Client: The target is the ribonuclease P protein component from a Bacteroidales bacterium: MDLSYPKSVRLHLRKDLEDLFTGENVFYNSLFKVYYRKTEDIGYSRFAVTVPKKNFKRAVHRNLLKRRVKESIRLNRSFLPEGRNFDFLLVYRVNEINNYAQIEAMVRNVFKCSKLLEK

The starting binder is a nanobody: QVQLQESGGGLVQAGGSLRLSCAASGRISSDYIFGWFRKAPGKEREFVAAILGAGGNTYYADSVKGRFAFSRDNAKNTVYLQMNSLKPEDTAVYYCVASLVFYPGKNFESVVDYWGQGTQVTVSS

Folding the sequences together gives this model.
Amino acid sequence: MDLSYPKSVRLHLRKDLEDLFTGENVFYNSLFKVYYRKTEDIGYSRFAVTVPKKNFKRAVHRNLLKRRVKESIRLNRSFLPEGRNFDFLLVYRVNEINNYAQIEAMVRNVFKCSKLLEK
Amino acid sequence: QVQLQESGGGLVQAGGSLRLSCAASGRISSDYIFGWFRKAPGKEREFVAAILGAGGNTYYADSVKGRFAFSRDNAKNTVYLQMNSLKPEDTAVYYCVASLVFYPGKNFESVVDYWGQGTQVTVSS
């Protein structure tokens, strides 16, 4: 079975990120604050990951956490509902370095919760 | 399974204070977010407050901001809602809730995992 992504799912344009931050569409779990918005009908959801400098002063820690979150997103995209596409910004909201299993569990929680979001 | 037991409700005069407690029994992880809802006669159930996990932020409905304070004691698996400057419109049954997810606004109710039985708060004028 091919596990590749069909298209780039990285949300990186500054205007798109600013639109997310100015919206009031947010939810939380134990590790993430999640901003979301309905996207244009492009056939897939897009993601951005932030680890705030105020919580982690060293870049090596921020990059480690970002990598763990992005890998979790990549491997668990099949949990996203079909036909409802969103831009997501996941903000790692805690001060502790969590292991991959903990991070993956909360990323899966984000995807399961996205089934309840309004378009 | 988790059971939530509220206490501290009662009758109080307008301007008074009450402190609600909610004790969680069973296995509760630090991943759970706790909240309060309330139901007044003739009104829909509404969100009151939420507290994220250990060291987490608190969130309040606009109608109670500045008057209510939500706190959490993880050692006792208990959360507290301090209600000050109570008004007759605060009269309701107050429900403690627990969830792995907090949605600010109306969607939070739909993701609640556990509900308490409720405690009556009555504020007389």

Consultant: Every structure and binding effect discussed here is a model prediction, not an experimental finding.

Client: Numbering sequentially along each chain, is complex formation favoured or disfavoured by L52Y in the binder's CDR2?

Consultant: Disfavoured, in the prediction. Leu52 rests against the target's Tyr28 and Arg93. Tyrosine keeps only the Tyr28 contact, and the binder's Tyr59 loses both its packing and its hydrogen bond with Tyr28. The longer, hydroxyl-tipped side chain may disturb this cluster. The starting design remains our template.

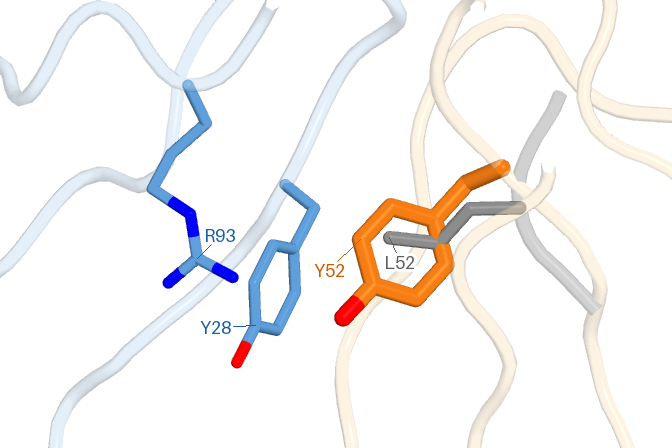
L52Y beside target Tyr28 and Arg93, with the old side chain gray, the new one orange and target residues blue. Dashes in these pictures mark polar contacts in a single prediction; the text counts only contacts that most of the models share.

Client: Is the I33M+V101W+V111L variant predicted to strengthen or weaken binding?

Consultant: To weaken it greatly. In the template, Ile33 of CDR1 touches the target's Asn29, while in CDR3 Val101 meets Phe27 and Cys113, and Val111 meets Leu116. The variant has no reliable docked arrangement. Crowding by tryptophan is plausible, but the three changes cannot be separated.

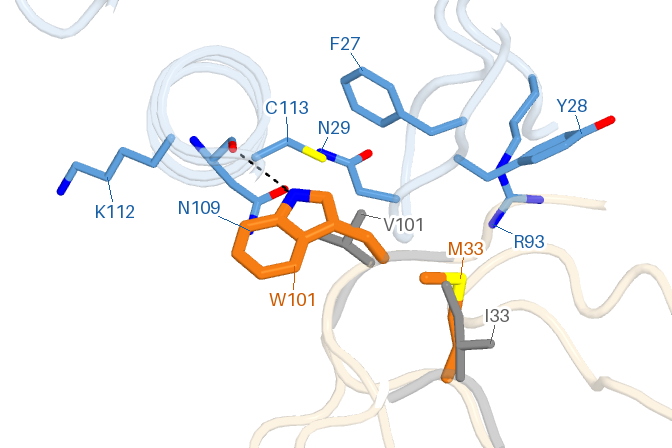
V101W and I33M with target residues including Phe27, Asn29 and Cys113.

Client: How does Y32L affect the thermodynamic favourability of binding?

Consultant: It is computed to go up. Neither tyrosine nor leucine at this CDR1 position holds a steady contact with the target, so contacts do not explain the gain. An effect on loop shape is possible. Leu32 enters the template.

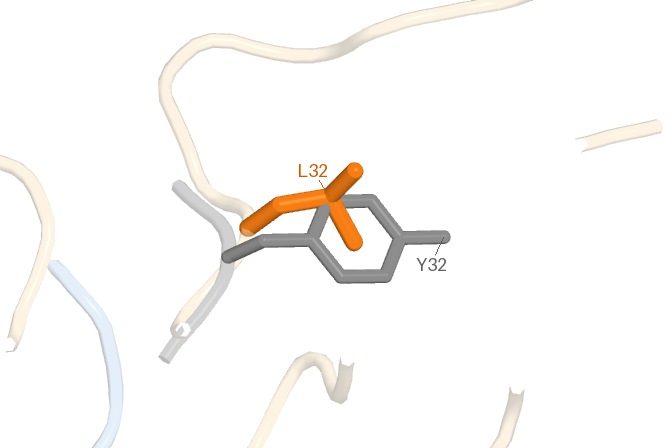
Y32L, with no target residue near enough to draw.

Client: Would the binder bind better or worse after L52M+A54P+V101P?

Consultant: Much worse, by prediction, with no dependable placement on the target. Ala54 in CDR2 has no steady contact, but Leu52 and Val101 both serve the interface. Proline restricts the backbone, and at 101 it adjoins the binder's Phe102, which hydrogen-bonds to target Tyr28, backbone to backbone. That could matter, though no single change is isolated.

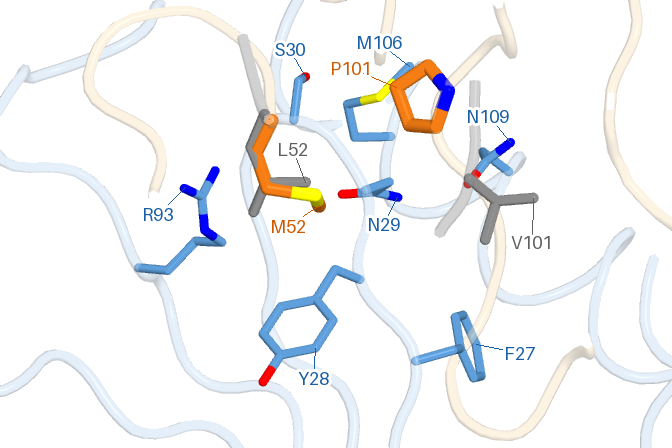
V101P and L52M, laid onto the template's pose, near target Phe27, Tyr28 and Arg93.

Client: Rate L52Q+A54Q+Y59W: helps, hurts or neutral?

Consultant: It hurts predicted binding badly, despite new contacts. Gln52 hydrogen-bonds to the backbone of the target's Asn29, Gln54 touches Val94 and hydrogen-bonds to Asn98, and Trp59 still lies against Tyr28. However, Leu52's packing with Tyr28 and Arg93 is gone. New polar contacts may repay little, since those groups must first give up their bonds to water.

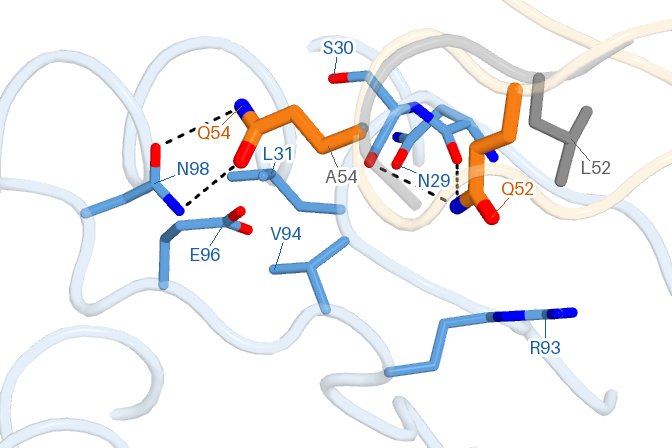
L52Q and A54Q with target residues including Asn29, Arg93, Val94 and Asn98.

Client: How does the L52F variant bind compared with the template?

Consultant: About equally well, in the model. Like leucine, phenylalanine contacts both Tyr28 and Arg93 on the target. A ring evidently fits, which suggests that tyrosine's difficulty comes from its hydroxyl. The template keeps Leu52.

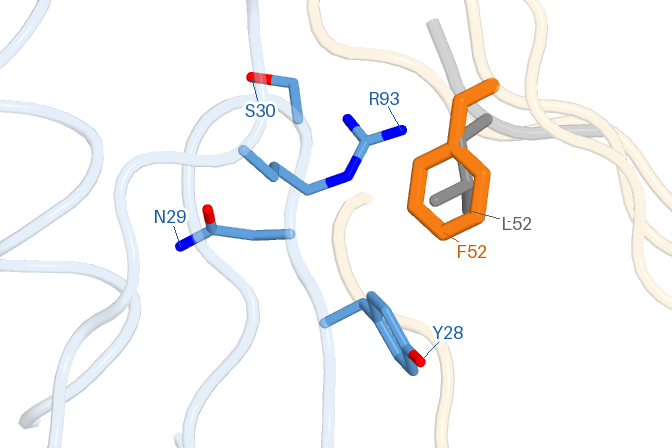
L52F near target Tyr28, Asn29, Ser30 and Arg93.

Client: Is complex formation favoured by Y59S+Y103L+V111P?

Consultant: It is strongly disfavoured in the prediction, and no convincing complex emerges. The template's Tyr59 leans on target Tyr28, Tyr103 of CDR3 on Phe27 and Leu117, and Val111 on Leu116. Removing two rings while constraining the backbone may undermine several supports at once.

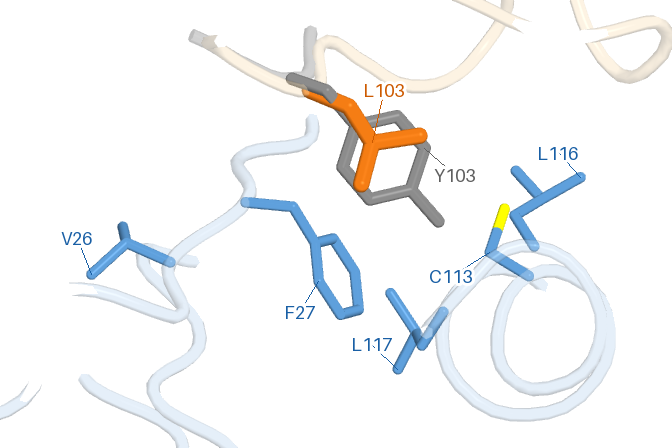
Y103L near target Val26, Phe27, Cys113, Leu116 and Leu117.

Client: Does Y103L alone strengthen or weaken binding?

Consultant: Neither; predicted binding stays about the same. Leucine retains the target's Phe27 and lets go of Leu117, so a smaller hydrophobic group seems adequate. The previous failure therefore probably involves Y59S, V111P or the combination. Tyr103 stays in the template.

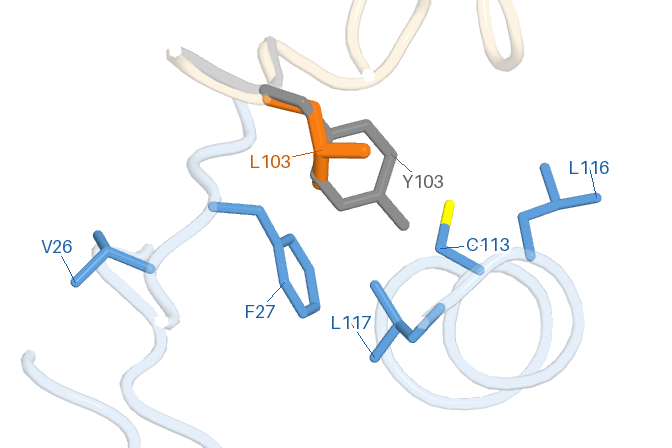
Y103L on its own, with target residues including Phe27 and Leu117.

Client: What does L52D do to the favourability of binding?

Consultant: It falls sharply in the model, leaving no trustworthy binding arrangement. Aspartate might seem a natural partner for the target's Arg93, but it removes the hydrophobic surface that leucine offers to both Arg93 and Tyr28. Partly burying a charge there is probably costly too.

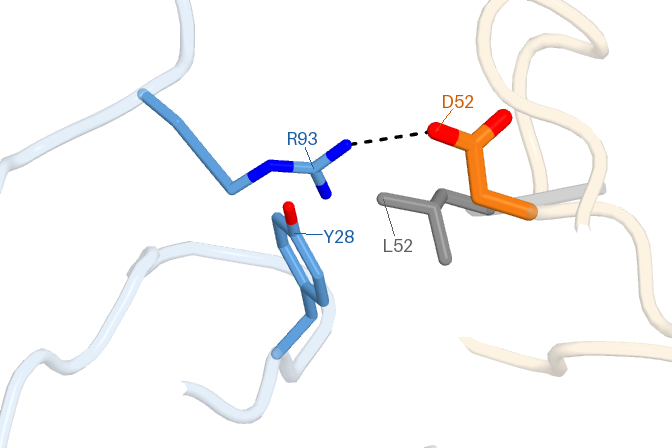
L52D beside target Tyr28 and Arg93.

Client: Would binding be better or worse after N57D+N107R+F108W?

Consultant: Better, as predicted. In CDR2, Asn57's hydrogen bond to the target's Arg93 becomes a salt bridge from Asp57. In CDR3, Asn107 has no steady contact, whereas Arg107 hydrogen-bonds to target Tyr36. Position 108 makes no lasting contact before or after. Pairing opposite charges is an appealing explanation, but the credit belongs to the set, and all three changes join the template.

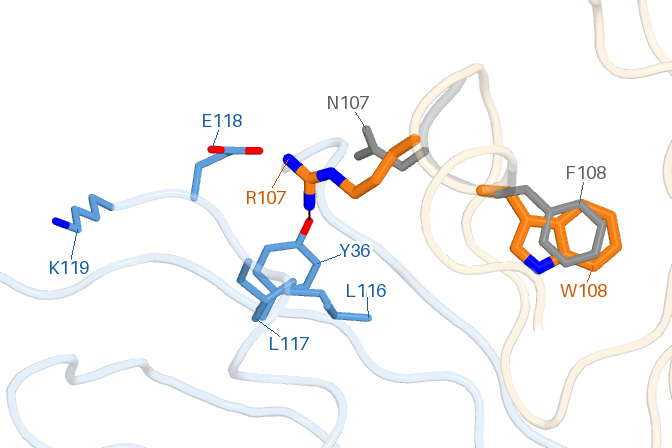
N107R and F108W near target Tyr36, Leu116, Leu117, Glu118 and Lys119.

Client: Does V111A help, hurt or make no difference?

Consultant: It is predicted to be neutral. Alanine is too short to maintain valine's contact with the target's Leu116, so that contact appears dispensable. With nothing gained, Val111 stays.

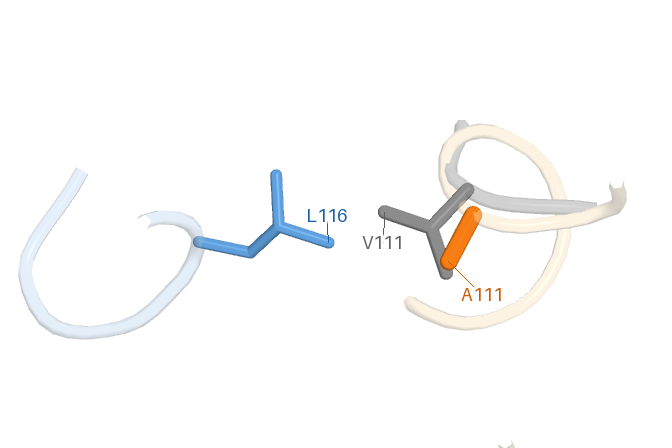
V111A beside target Leu116.

Client: Describe how L52E+V101Y+F102W binds relative to the template.

Consultant: Far more weakly, the model says, with no credible docking. Glutamate puts a charge where Leu52 meets the target's Tyr28 and Arg93, recalling aspartate. Meanwhile, larger rings replace Val101, against Phe27 and Cys113, and Phe102, against Tyr28. Charge, crowding or both could be responsible.

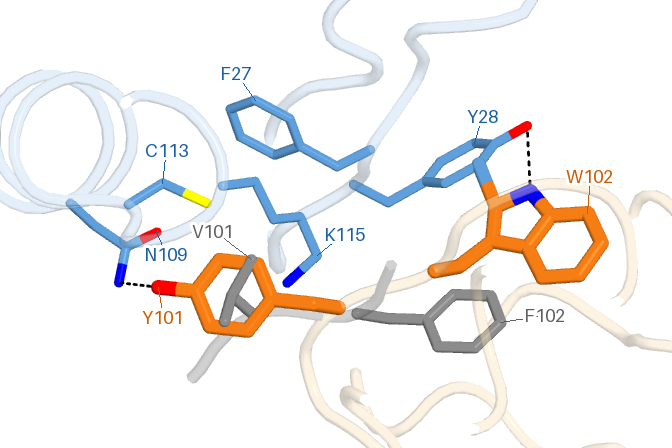
V101Y and F102W with target residues including Phe27, Tyr28 and Cys113.

Client: Is the complex favoured or disfavoured by L52I+Y59L+F102M?

Consultant: Heavily disfavoured, by prediction. Yet all three new side chains still touch the target's Tyr28, Ile52 also reaches Arg93, and Met102 preserves the backbone hydrogen bond. Elsewhere, the binder's Tyr103 loses its hydrogen bond to the backbone of target Cys113. These contacts hardly explain so large a drop; perhaps the non-aromatic replacements fit Tyr28 less snugly.

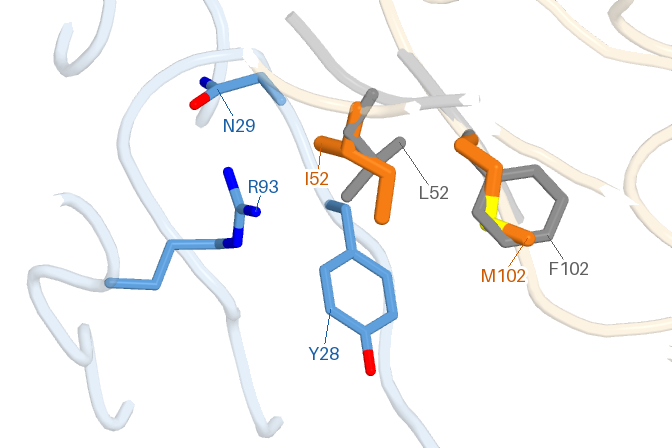
L52I and F102M near target Tyr28, Asn29 and Arg93.

Client: Should D57A+V101R+P104V strengthen or weaken binding?

Consultant: It is expected to weaken it greatly. Ala57 gives up the salt bridge and only grazes the target's Arg93. Arg101 keeps Cys113 but trades Phe27 for Leu116. In CDR3, Pro104 sits against target Val26 and Tyr28, whereas Val104 merely brushes Tyr28. The binder's Tyr103 also loses Leu117 and its bond to Cys113. The losses are too widespread to blame on one change.

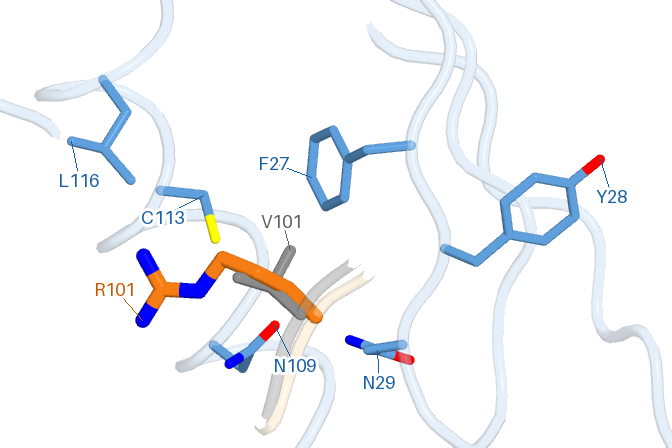
V101R with target residues including Phe27, Cys113 and Leu116.

Client: How is the favourability of binding affected by Y103F?

Consultant: It rises in the prediction. Removing the hydroxyl forfeits the hydrogen bond to the backbone of the target's Cys113, but the ring keeps Phe27 and Leu117 and gains Leu116. Since leucine merely matches tyrosine in an earlier template, this patch seems to reward broad nonpolar coverage more than that bond. Phe103 enters the template.

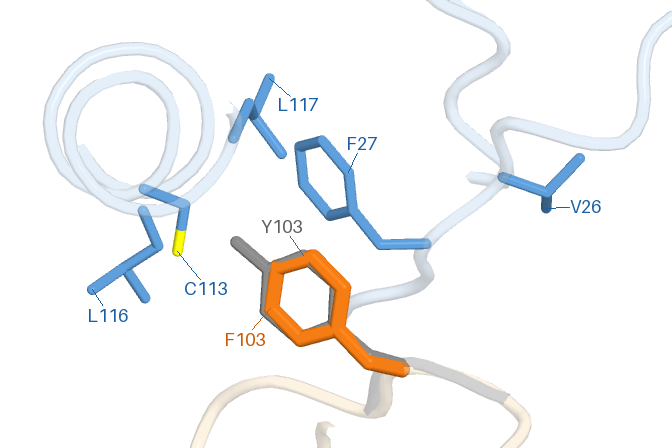
Y103F near target Val26, Phe27, Cys113, Leu116 and Leu117.

Client: Would the binder do better or worse with A54P?

Consultant: Neither; modelled binding is similar. In the present template, Ala54's backbone hydrogen-bonds to the target's Arg93, while proline has no steady contact. That bond appears expendable, and this proline alone is unlikely to explain the earlier failure of L52M+A54P+V101P. Ala54 stays.

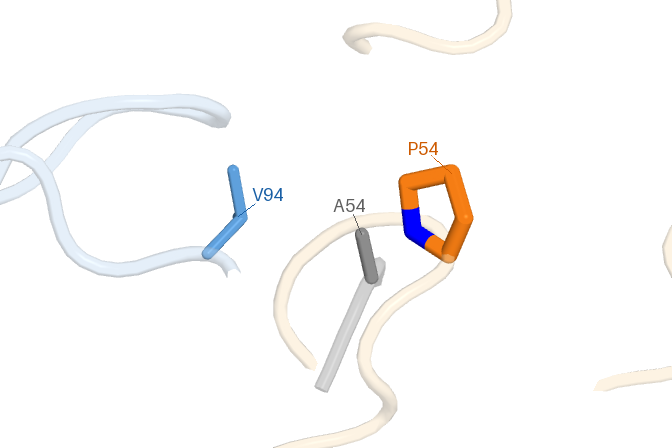
A54P near target Val94.

Client: Rate Y59F: helps, hurts or neutral?

Consultant: Neutral, by prediction. Phenylalanine loses the hydrogen bond to the target's Tyr28 but still rests against it, suggesting that the hydroxyl adds little. The template keeps Tyr59.

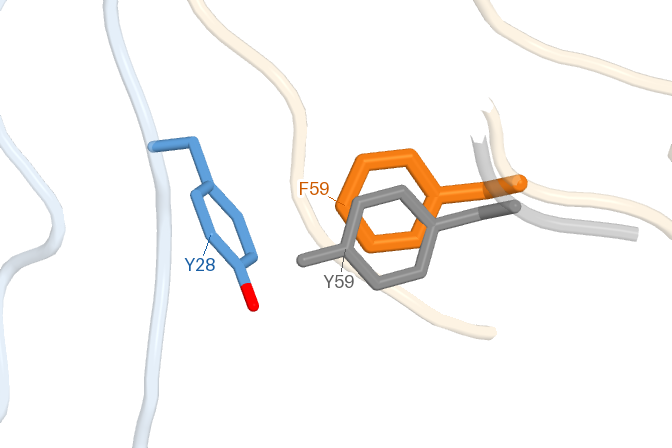
Y59F beside target Tyr28.

Client: Which design comes out best overall?

Consultant: The one carrying Y32L+N57D+Y103F+N107R+F108W. It is predicted to bind far better than the start, with a confidently modelled interface. Its sequence is: QVQLQESGGGLVQAGGSLRLSCAASGRISSDLIFGWFRKAPGKEREFVAAILGAGGDTYYADSVKGRFAFSRDNAKNTVYLQMNSLKPEDTAVYYCVASLVFFPGKRWESVVDYWGQGTQVTVSS

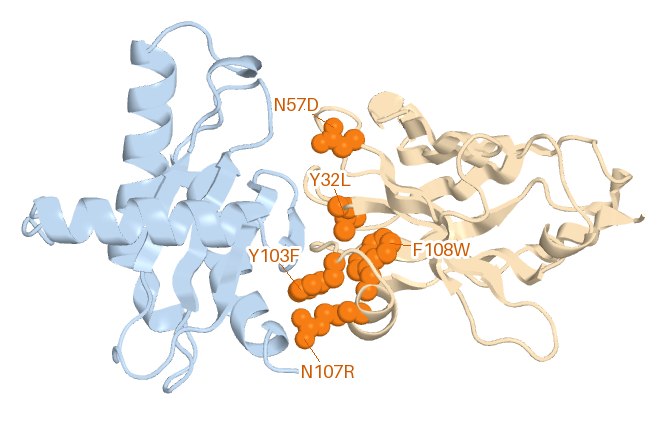
The final complex, with the target pale blue, the binder pale orange and side chains that differ from the start as orange spheres.

Client: What does this target want from a binder?

Consultant: The predictions favour hydrophobic packing around the target's Phe27 and Tyr28. The binder's Leu52, Tyr59, Phe102 and Pro104 gather around Tyr28, with Phe102 also pairing with its backbone. Position 52 suits leucine or phenylalanine, and 59 accepts either tyrosine or phenylalanine. Val101 covers target Phe27 and Cys113, while 103 does best as phenylalanine, spanning Phe27, Leu116 and Leu117.

Polar contacts complete the interface. The binder's Asp57 pairs with Arg93, Asp31 hydrogen-bonds to Ser30, and Arg107 now bonds to the backbone of Leu116 and touches Leu117. Asp57, Arg107 and Trp108 are supported only as a group, and Leu32 is favoured without steady contact. Binder positions 54 and 111 allow some latitude.

The predictions argue against aspartate or tyrosine at 52. They also counsel caution over replacing Val101 or stripping the rings from 59 and 102, although that evidence comes only from combined changes. Above all, they favour keeping the close nonpolar fit over trading it for extra hydrogen bonds.